# Mutations in a nanobody designed against RecX

The target was the regulatory protein RecX from Ectothiorhodospiraceae.

Target sequence: MEREAEVREQAIRLLARREHSVRELAFKLTRRGVPEELADAVIARLAQEGLQSDARYAESWVRHRVEQGYGPLRIRAELRERGVADAVAGPALAEVERQIDWADLARQVWARRFGTAPADLRERARQQRYLERRGFAAGHIRQVMSAAAQPD

Starting nanobody: EVQLLESGGGLVQPGGSLRLSCAASGFTLSNYAMSWVRQAPGKGPEWVSGIGAQNRLTYYADSVQGRFTISRDNSKNTLYLQMNSLRAEDTAVYYCARYSDDSYDPPDNLDGIDSRGQGTLVTVSS

Here is the predicted structure of the unmutated complex.
Amino acid sequence: MEREAEVREQAIRLLARREHSVRELAFKLTRRGVPEELADAVIARLAQEGLQSDARYAESWVRHRVEQGYGPLRIRAELRERGVADAVAGPALAEVERQIDWADLARQVWARRFGTAPADLRERARQQRYLERRGFAAGHIRQVMSAAAQPD
Amino acid sequence: EVQLLESGGGLVQPGGSLRLSCAASGFTLSNYAMSWVRQAPGKGPEWVSGIGAQNRLTYYADSVQGRFTISRDNSKNTLYLQMNSLRAEDTAVYYCARYSDDSYDPPDNLDGIDSRGQGTLVTVSS
Repeated sequence: MEREAEVREQAIRLLARREHSVRELAFKLTRRGVPEELADAVIARLAQEGLQSDARYAESWVRHRVEQGYGPLRIRAELRERGVADAVAGPALAEVERQIDWADLARQVWARRFGTAPADLRERARQQRYLERRGFAAGHIRQVMSAAAQPD
Repeated sequence: EVQLLESGGGLVQPGGSLRLSCAASGFTLSNYAMSWVRQAPGKGPEWVSGIGAQNRLTYYADSVQGRFTISRDNSKNTLYLQMNSLRAEDTAVYYCARYSDDSYDPPDNLDGIDSRGQGTLVTVSS
């Protein structure tokens, strides 16, 4: 009773700072000594009340990683590893896409890292692999590499 | 109380390999995001590689991608950095670093580090 209320207060303080996924919130509570079953029960109730939301967490994560120059394939993989279901991650990416152009972001990332058209096929492949590791899709990368090959 | 002890540094020729170890005490290493940070002579610290607390995702600076591998062994409470194809520009003191439990961002930069060891010197010389 008092233990459950104390755990709830801890969880609310974490959520007040930023969004947390179910998995992240459970991890932080259990690391602090909260039994797993109690943490799960508290989090489930907070989710039911709308105080915790994987959907809001996912949107926040997408925006954060976009600002750091990562593409949608990497961001989706990160959300999966953080316990966000694909059914939640997909809409979160779609919402951010209404406000950004992934190919344009890829070009900005390319410009900051390279800024110079590749001199040969080996360098082109190196630049493409960099953008792939950043999580941009093949179509985004093709647009960036095509634009880089056209001198102004 | 929190202690990080790096080891495994040394002198190696270009193209060689080294494995760095970081023994953690005073905390459970797998409960925290961790990274390797290096500082070359006369330069500021540079983030090298990171590993998340809750997942298997690993992160690498562009300068080491494909050559370095971060890992941990939870049974030994130890973090590792396998360094292959070493280059002269990899010469630095390498530090094991722990991120604050308040920082759950990906361990892909220096922000949120709350502890580090004294470091182990890696010298790559032809």

All structures and effects on binding described here were computational predictions, not laboratory measurements.

## Round 1: Y104L and D108G

The CDR3 mutations Y104L and D108G lowered predicted affinity relative to the starting design, the first baseline. Y104 had rested against target R18, and D108 had formed a salt bridge with target R65. The variant could not be placed reliably, perhaps for lack of the ring, the charge or both.

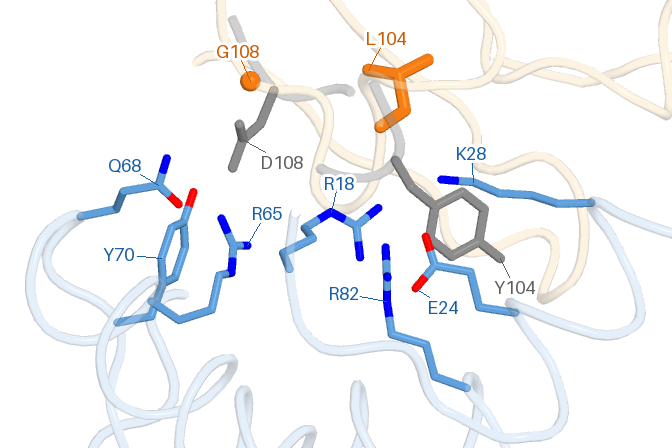
Y104L and D108G overlaid on the baseline pose near target R18 and R65, with old side chains gray, new ones orange and target residues blue. These views use one predicted model apiece and draw its polar contacts as dashes; the description keeps to bonds found in a majority of the models.

## Round 2: N31K and P107D

N31K in CDR1 with P107D in CDR3 ranked worse. Binder N31 had touched target F27 and R31, with a backbone hydrogen bond to the latter, while P107 had no consistent partner. Lysine may have been repelled by the arginine, but the new pose was uncertain.

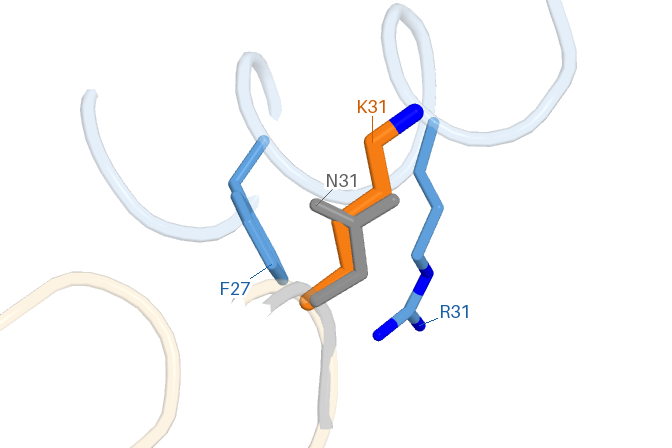
N31K overlaid on the baseline pose beside target F27 and R31.

## Round 3: N31I

N31I alone weakened predicted binding. No dependable pose emerged, suggesting that the beta-branched isoleucine fitted less well than asparagine beside target F27 and R31.

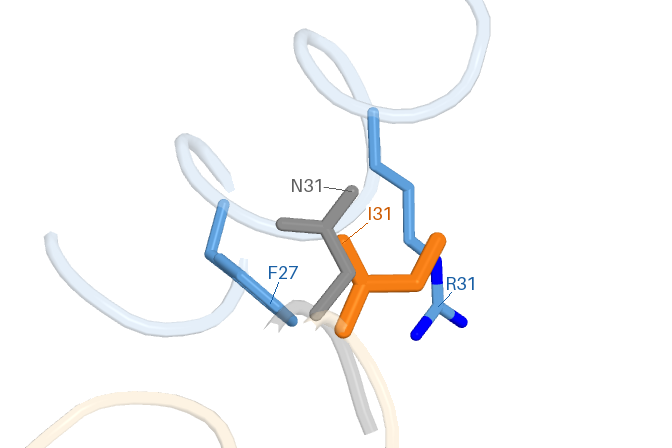
N31I beside target F27 and R31.

## Round 4: D105G and P106E

With D105G and P106E in CDR3, the modelled interaction got stronger, and this variant became the baseline. D105 had leaned on target H64, whereas glycine only grazed target R82. E106 kept proline's contacts with target W61 and R65 and added a salt bridge to R82, despite lying near the target's acidic E78. Binder D101 and D102 gained backbone hydrogen bonds to target R18, while framework Q65 left target R133. The new bridge plausibly helped, though neither mutation was tested alone.

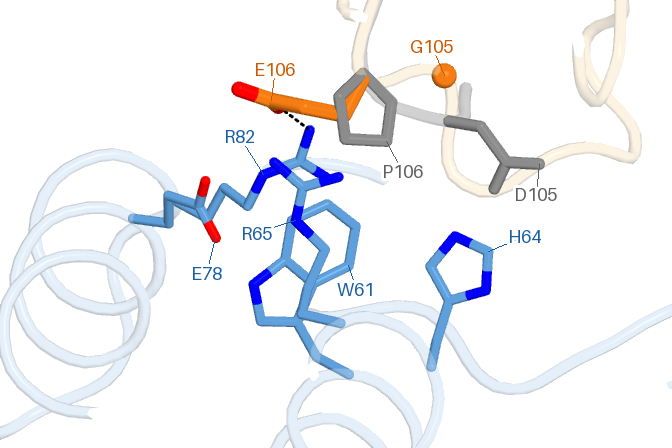
D105G and P106E among target W61, H64, R65, E78 and R82.

## Round 5: D101G and D108E

Predicted affinity was much lower with D101G and D108E in CDR3. D101 had formed a salt bridge with target R31 and backbone hydrogen bonds with R18 and K28. D108 had paired with target R65 and R74 and hydrogen-bonded to Y70. Removing one carboxylate and extending the other may have disrupted these networks, but no pose was reliable enough to tell.

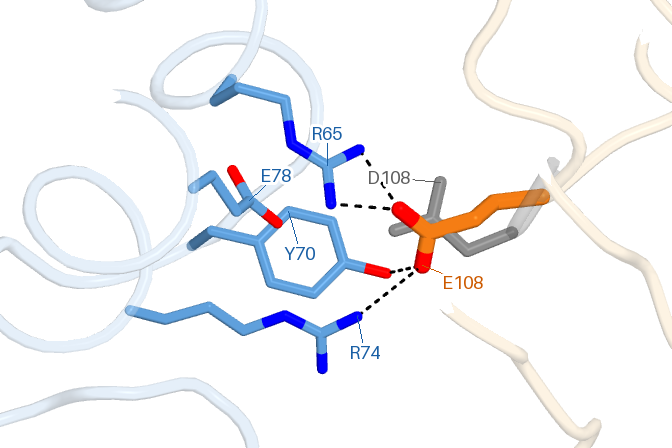
D108E with target R65, Y70, R74 and E78.

## Round 6: D102Q and N109E

The CDR3 pair D102Q and N109E ranked far worse. Neutral glutamine could not retain the salt bridge from D102 to target R17, and N109 had only brushed target R65 and Q68. The pose was unresolved, but the unchanged net charge suggested that the placement of acids mattered.

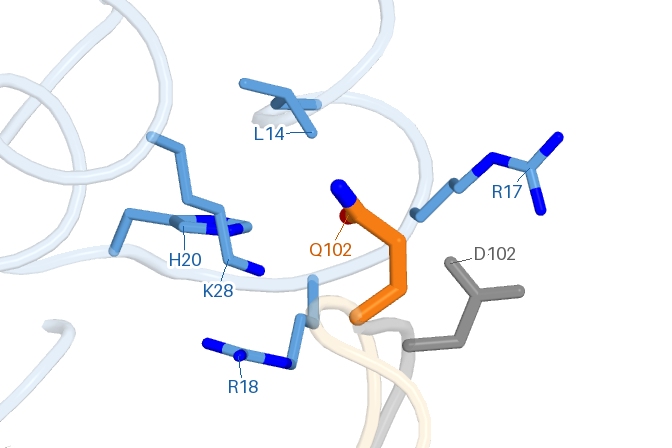
D102Q overlaid on the baseline pose near target R17 and R18.

## Round 7: A53E

A53E in CDR2 made predicted binding much stronger and was carried forward. Glutamate lay against target F27, as alanine had. Elsewhere, binder N31 regained contact with F27, Y104 gained a backbone hydrogen bond to target H64, and binder R56 approached the like-charged target R82. An extra acid may have suited this arginine-rich surface, but the direct contacts did not explain so large a gain.

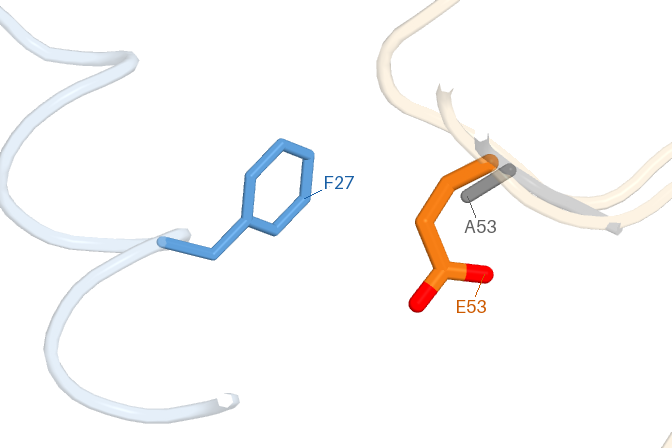
A53E beside target F27.

## Round 8: N31F and D108Q

Together, N31F and D108Q greatly weakened the modelled interaction. F31 preserved asparagine's contacts, but Q108 offered only a hydrogen bond to target R74 in place of the salt bridges and the bond to target Y70. Binder Y104 also lost its hydrogen bonds to target E19 and H64. The missing charge seemed the likelier cause, although it was not isolated.

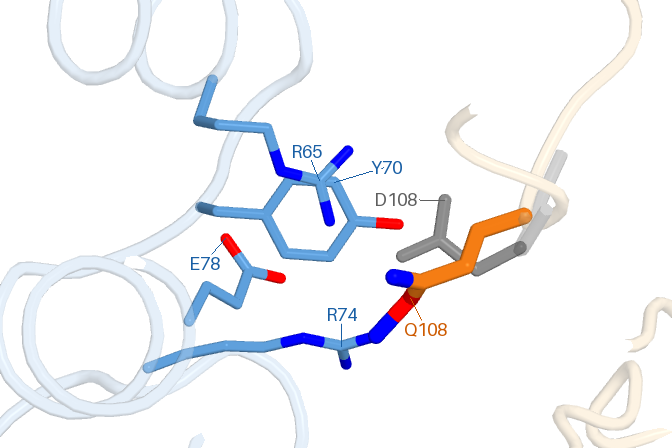
D108Q with target R65, Y70, R74 and E78.

## Round 9: E106G and N109D

E106G with N109D was expected to reduce affinity sharply. Glycine gave up the salt bridge to target R82 and only skimmed W61 and R65, while binder residue 109 remained marginal, near target Q68. The pose shifted, and Y104 lost contact with target Y57 and W61, suggesting that E106 had helped seat the loop.

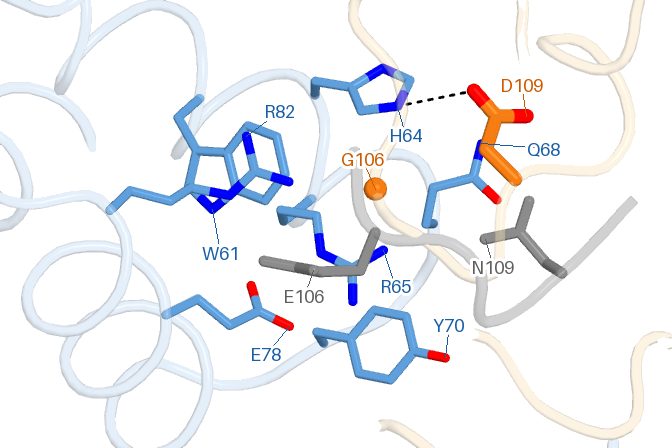
E106G and N109D near target W61, R65, Q68 and R82.

## Round 10: N31W and G105T

N31W and G105T raised predicted affinity, and both entered the baseline. Binder W31 kept its contact and backbone hydrogen bond with target R31 while trading target F27 for R32. T105 retained glycine's backbone hydrogen bond to target R82, and E106 no longer pressed against target E78, though it stayed close. A broad indole ring can stack favorably with arginines, but either mutation could have supplied the gain.

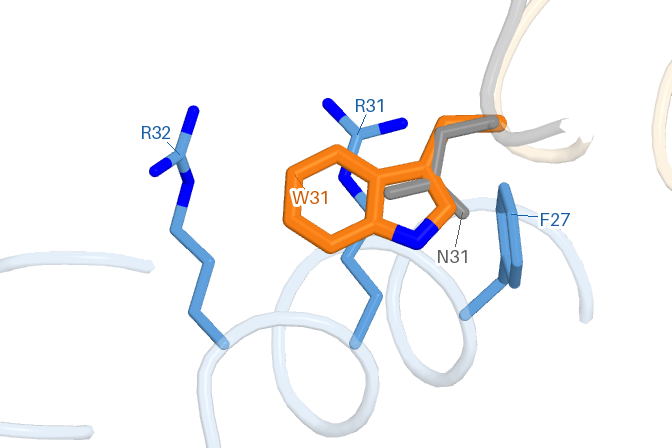
N31W with target F27, R31 and R32.

## Round 11: D101Y and E106D

D101Y combined with E106D gave much weaker predicted binding. Tyrosine removed the charge that had paired with target R31, and the shorter aspartate may have reached target R82 poorly. Without a trustworthy pose, both explanations remained tentative.

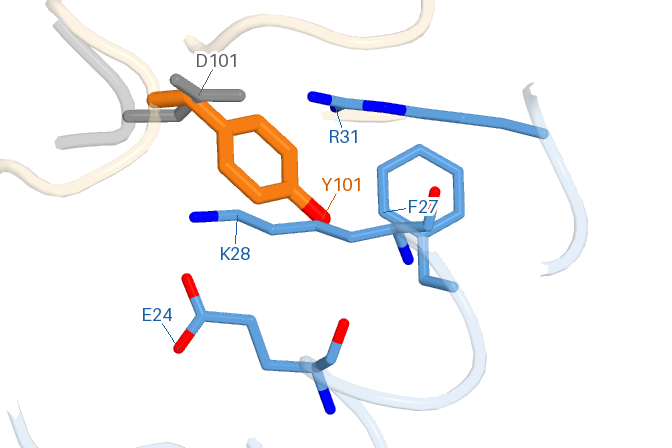
D101Y overlaid on the baseline pose near target E24, F27, K28 and R31.

## Round 12: D101Y and D111T

Pairing D101Y with D111T, also in CDR3, produced a design that ranked far worse. The nanobody adopted a different pose. Its residue 101 left target K28 and R31 for S60, W61 and H64, where Y104 had sat, while still bonding to R18. Residue 111 exchanged a hydrogen bond with target Q68 for a backbone bond to R17. These contacts apparently did not compensate for those lost.

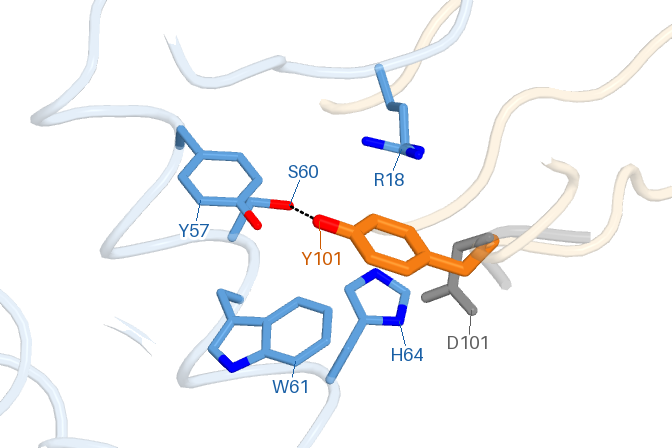
D101Y near target R18, S60, W61 and H64, with the baseline overlaid on the new pose.

## Round 13: Y59D and D108L

Predicted affinity fell steeply with Y59D in CDR2 and D108L. Both original residues had engaged target R74, Y59 through packing and D108 through charge, and leucine could not pair with target R65 either. These losses may explain why the variant had no well-defined pose.

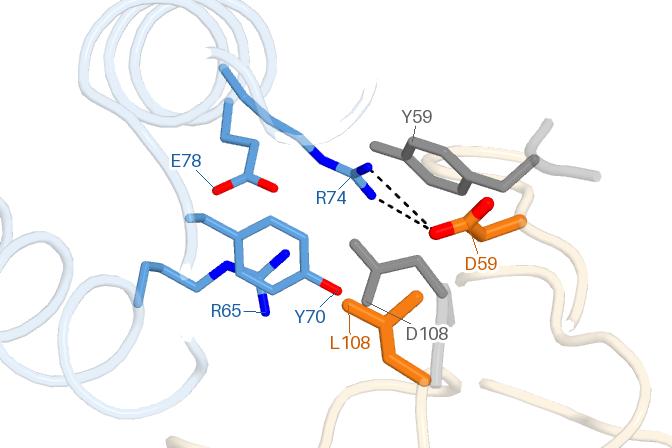
Y59D and D108L with target R65, Y70, R74 and E78.

## Round 14: Y104L and E106V

The modelled interaction got weaker with Y104L and E106V. Leucine kept tyrosine's contacts with target R18, S60, W61 and H64 but lost Y57 and the hydrogen bond to the E19 backbone. Valine still met target W61 and R65 but could not bridge to R82. Binder Y59, S103 and T105 also lost contacts. Nonpolar packing thus seemed only a partial substitute.

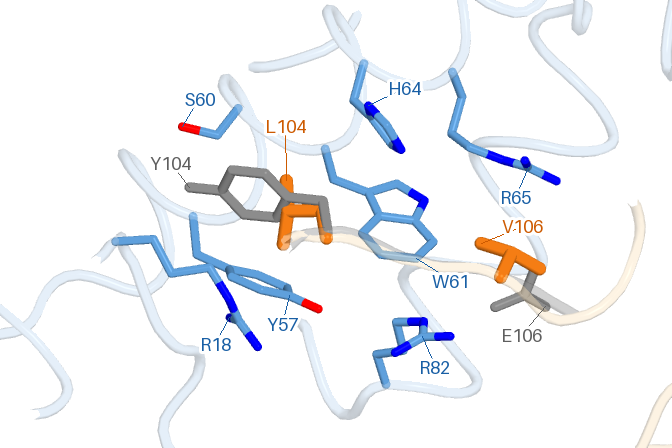
Y104L and E106V among target R18, Y57, W61, H64, R65 and R82.

## Round 15: D102T and Y104R

D102T and Y104R were expected to reduce affinity greatly. Threonine removed the acid facing target R17, and arginine put a positive charge where tyrosine had nestled against target R18 and W61. Both probably worsened the charge match, although the resulting pose was uncertain.

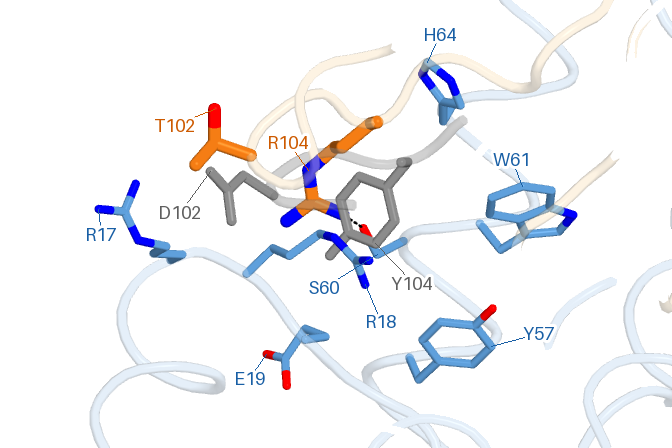
D102T and Y104R near target R17, R18, Y57, W61 and H64.

## Round 16: D101W and D108Y

The variant carrying D101W and D108Y ranked far worse. In a different pose, W101 occupied the target patch around Y57, W61 and H64, and Y108 moved to target R13. The salt bridges to target R31, R65 and R74 were gone, consistent with these acids having oriented the loop.

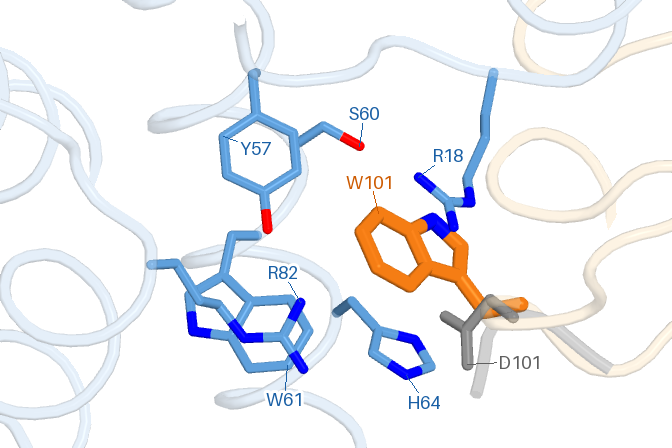
D101W near target R18, Y57, W61 and H64, with the baseline overlaid on the new pose.

## Final design: N31W, A53E, D105T and P106E

The best design came from round 10. It ranked far better than the start, and its interface was predicted with confidence.

Final nanobody: EVQLLESGGGLVQPGGSLRLSCAASGFTLSWYAMSWVRQAPGKGPEWVSGIGEQNRLTYYADSVQGRFTISRDNSKNTLYLQMNSLRAEDTAVYYCARYSDDSYTEPDNLDGIDSRGQGTLVTVSS

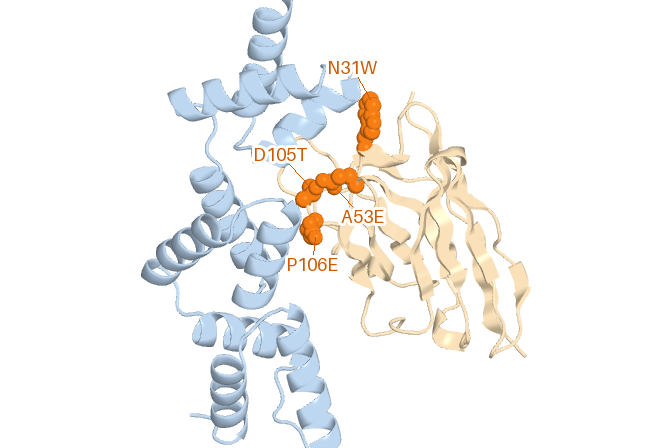
The final complex, with RecX pale blue, the nanobody pale orange and side chains that differ from the start as orange spheres.

## What the predictions favored

The predictions favored an acidic CDR3 matched to the target's arginines: binder D101 to R31, D102 to R17, E106 to R82, and D108 to R65 and R74. They also favored tyrosine at binder position 104, whose ring filled the patch formed by target R18, Y57, S60, W61 and H64. The best design added glutamate at 53, the only gain traced to a single mutation, along with tryptophan at 31 and a small neutral residue at 105, and it kept Y59 against target R74.

The predictions argued against isoleucine at binder position 31. On the less direct evidence of paired mutations, they also disfavored neutralizing the salt-bridging acids, changing side-chain length at 106 or 108, and placing positive charge at 31 or 104.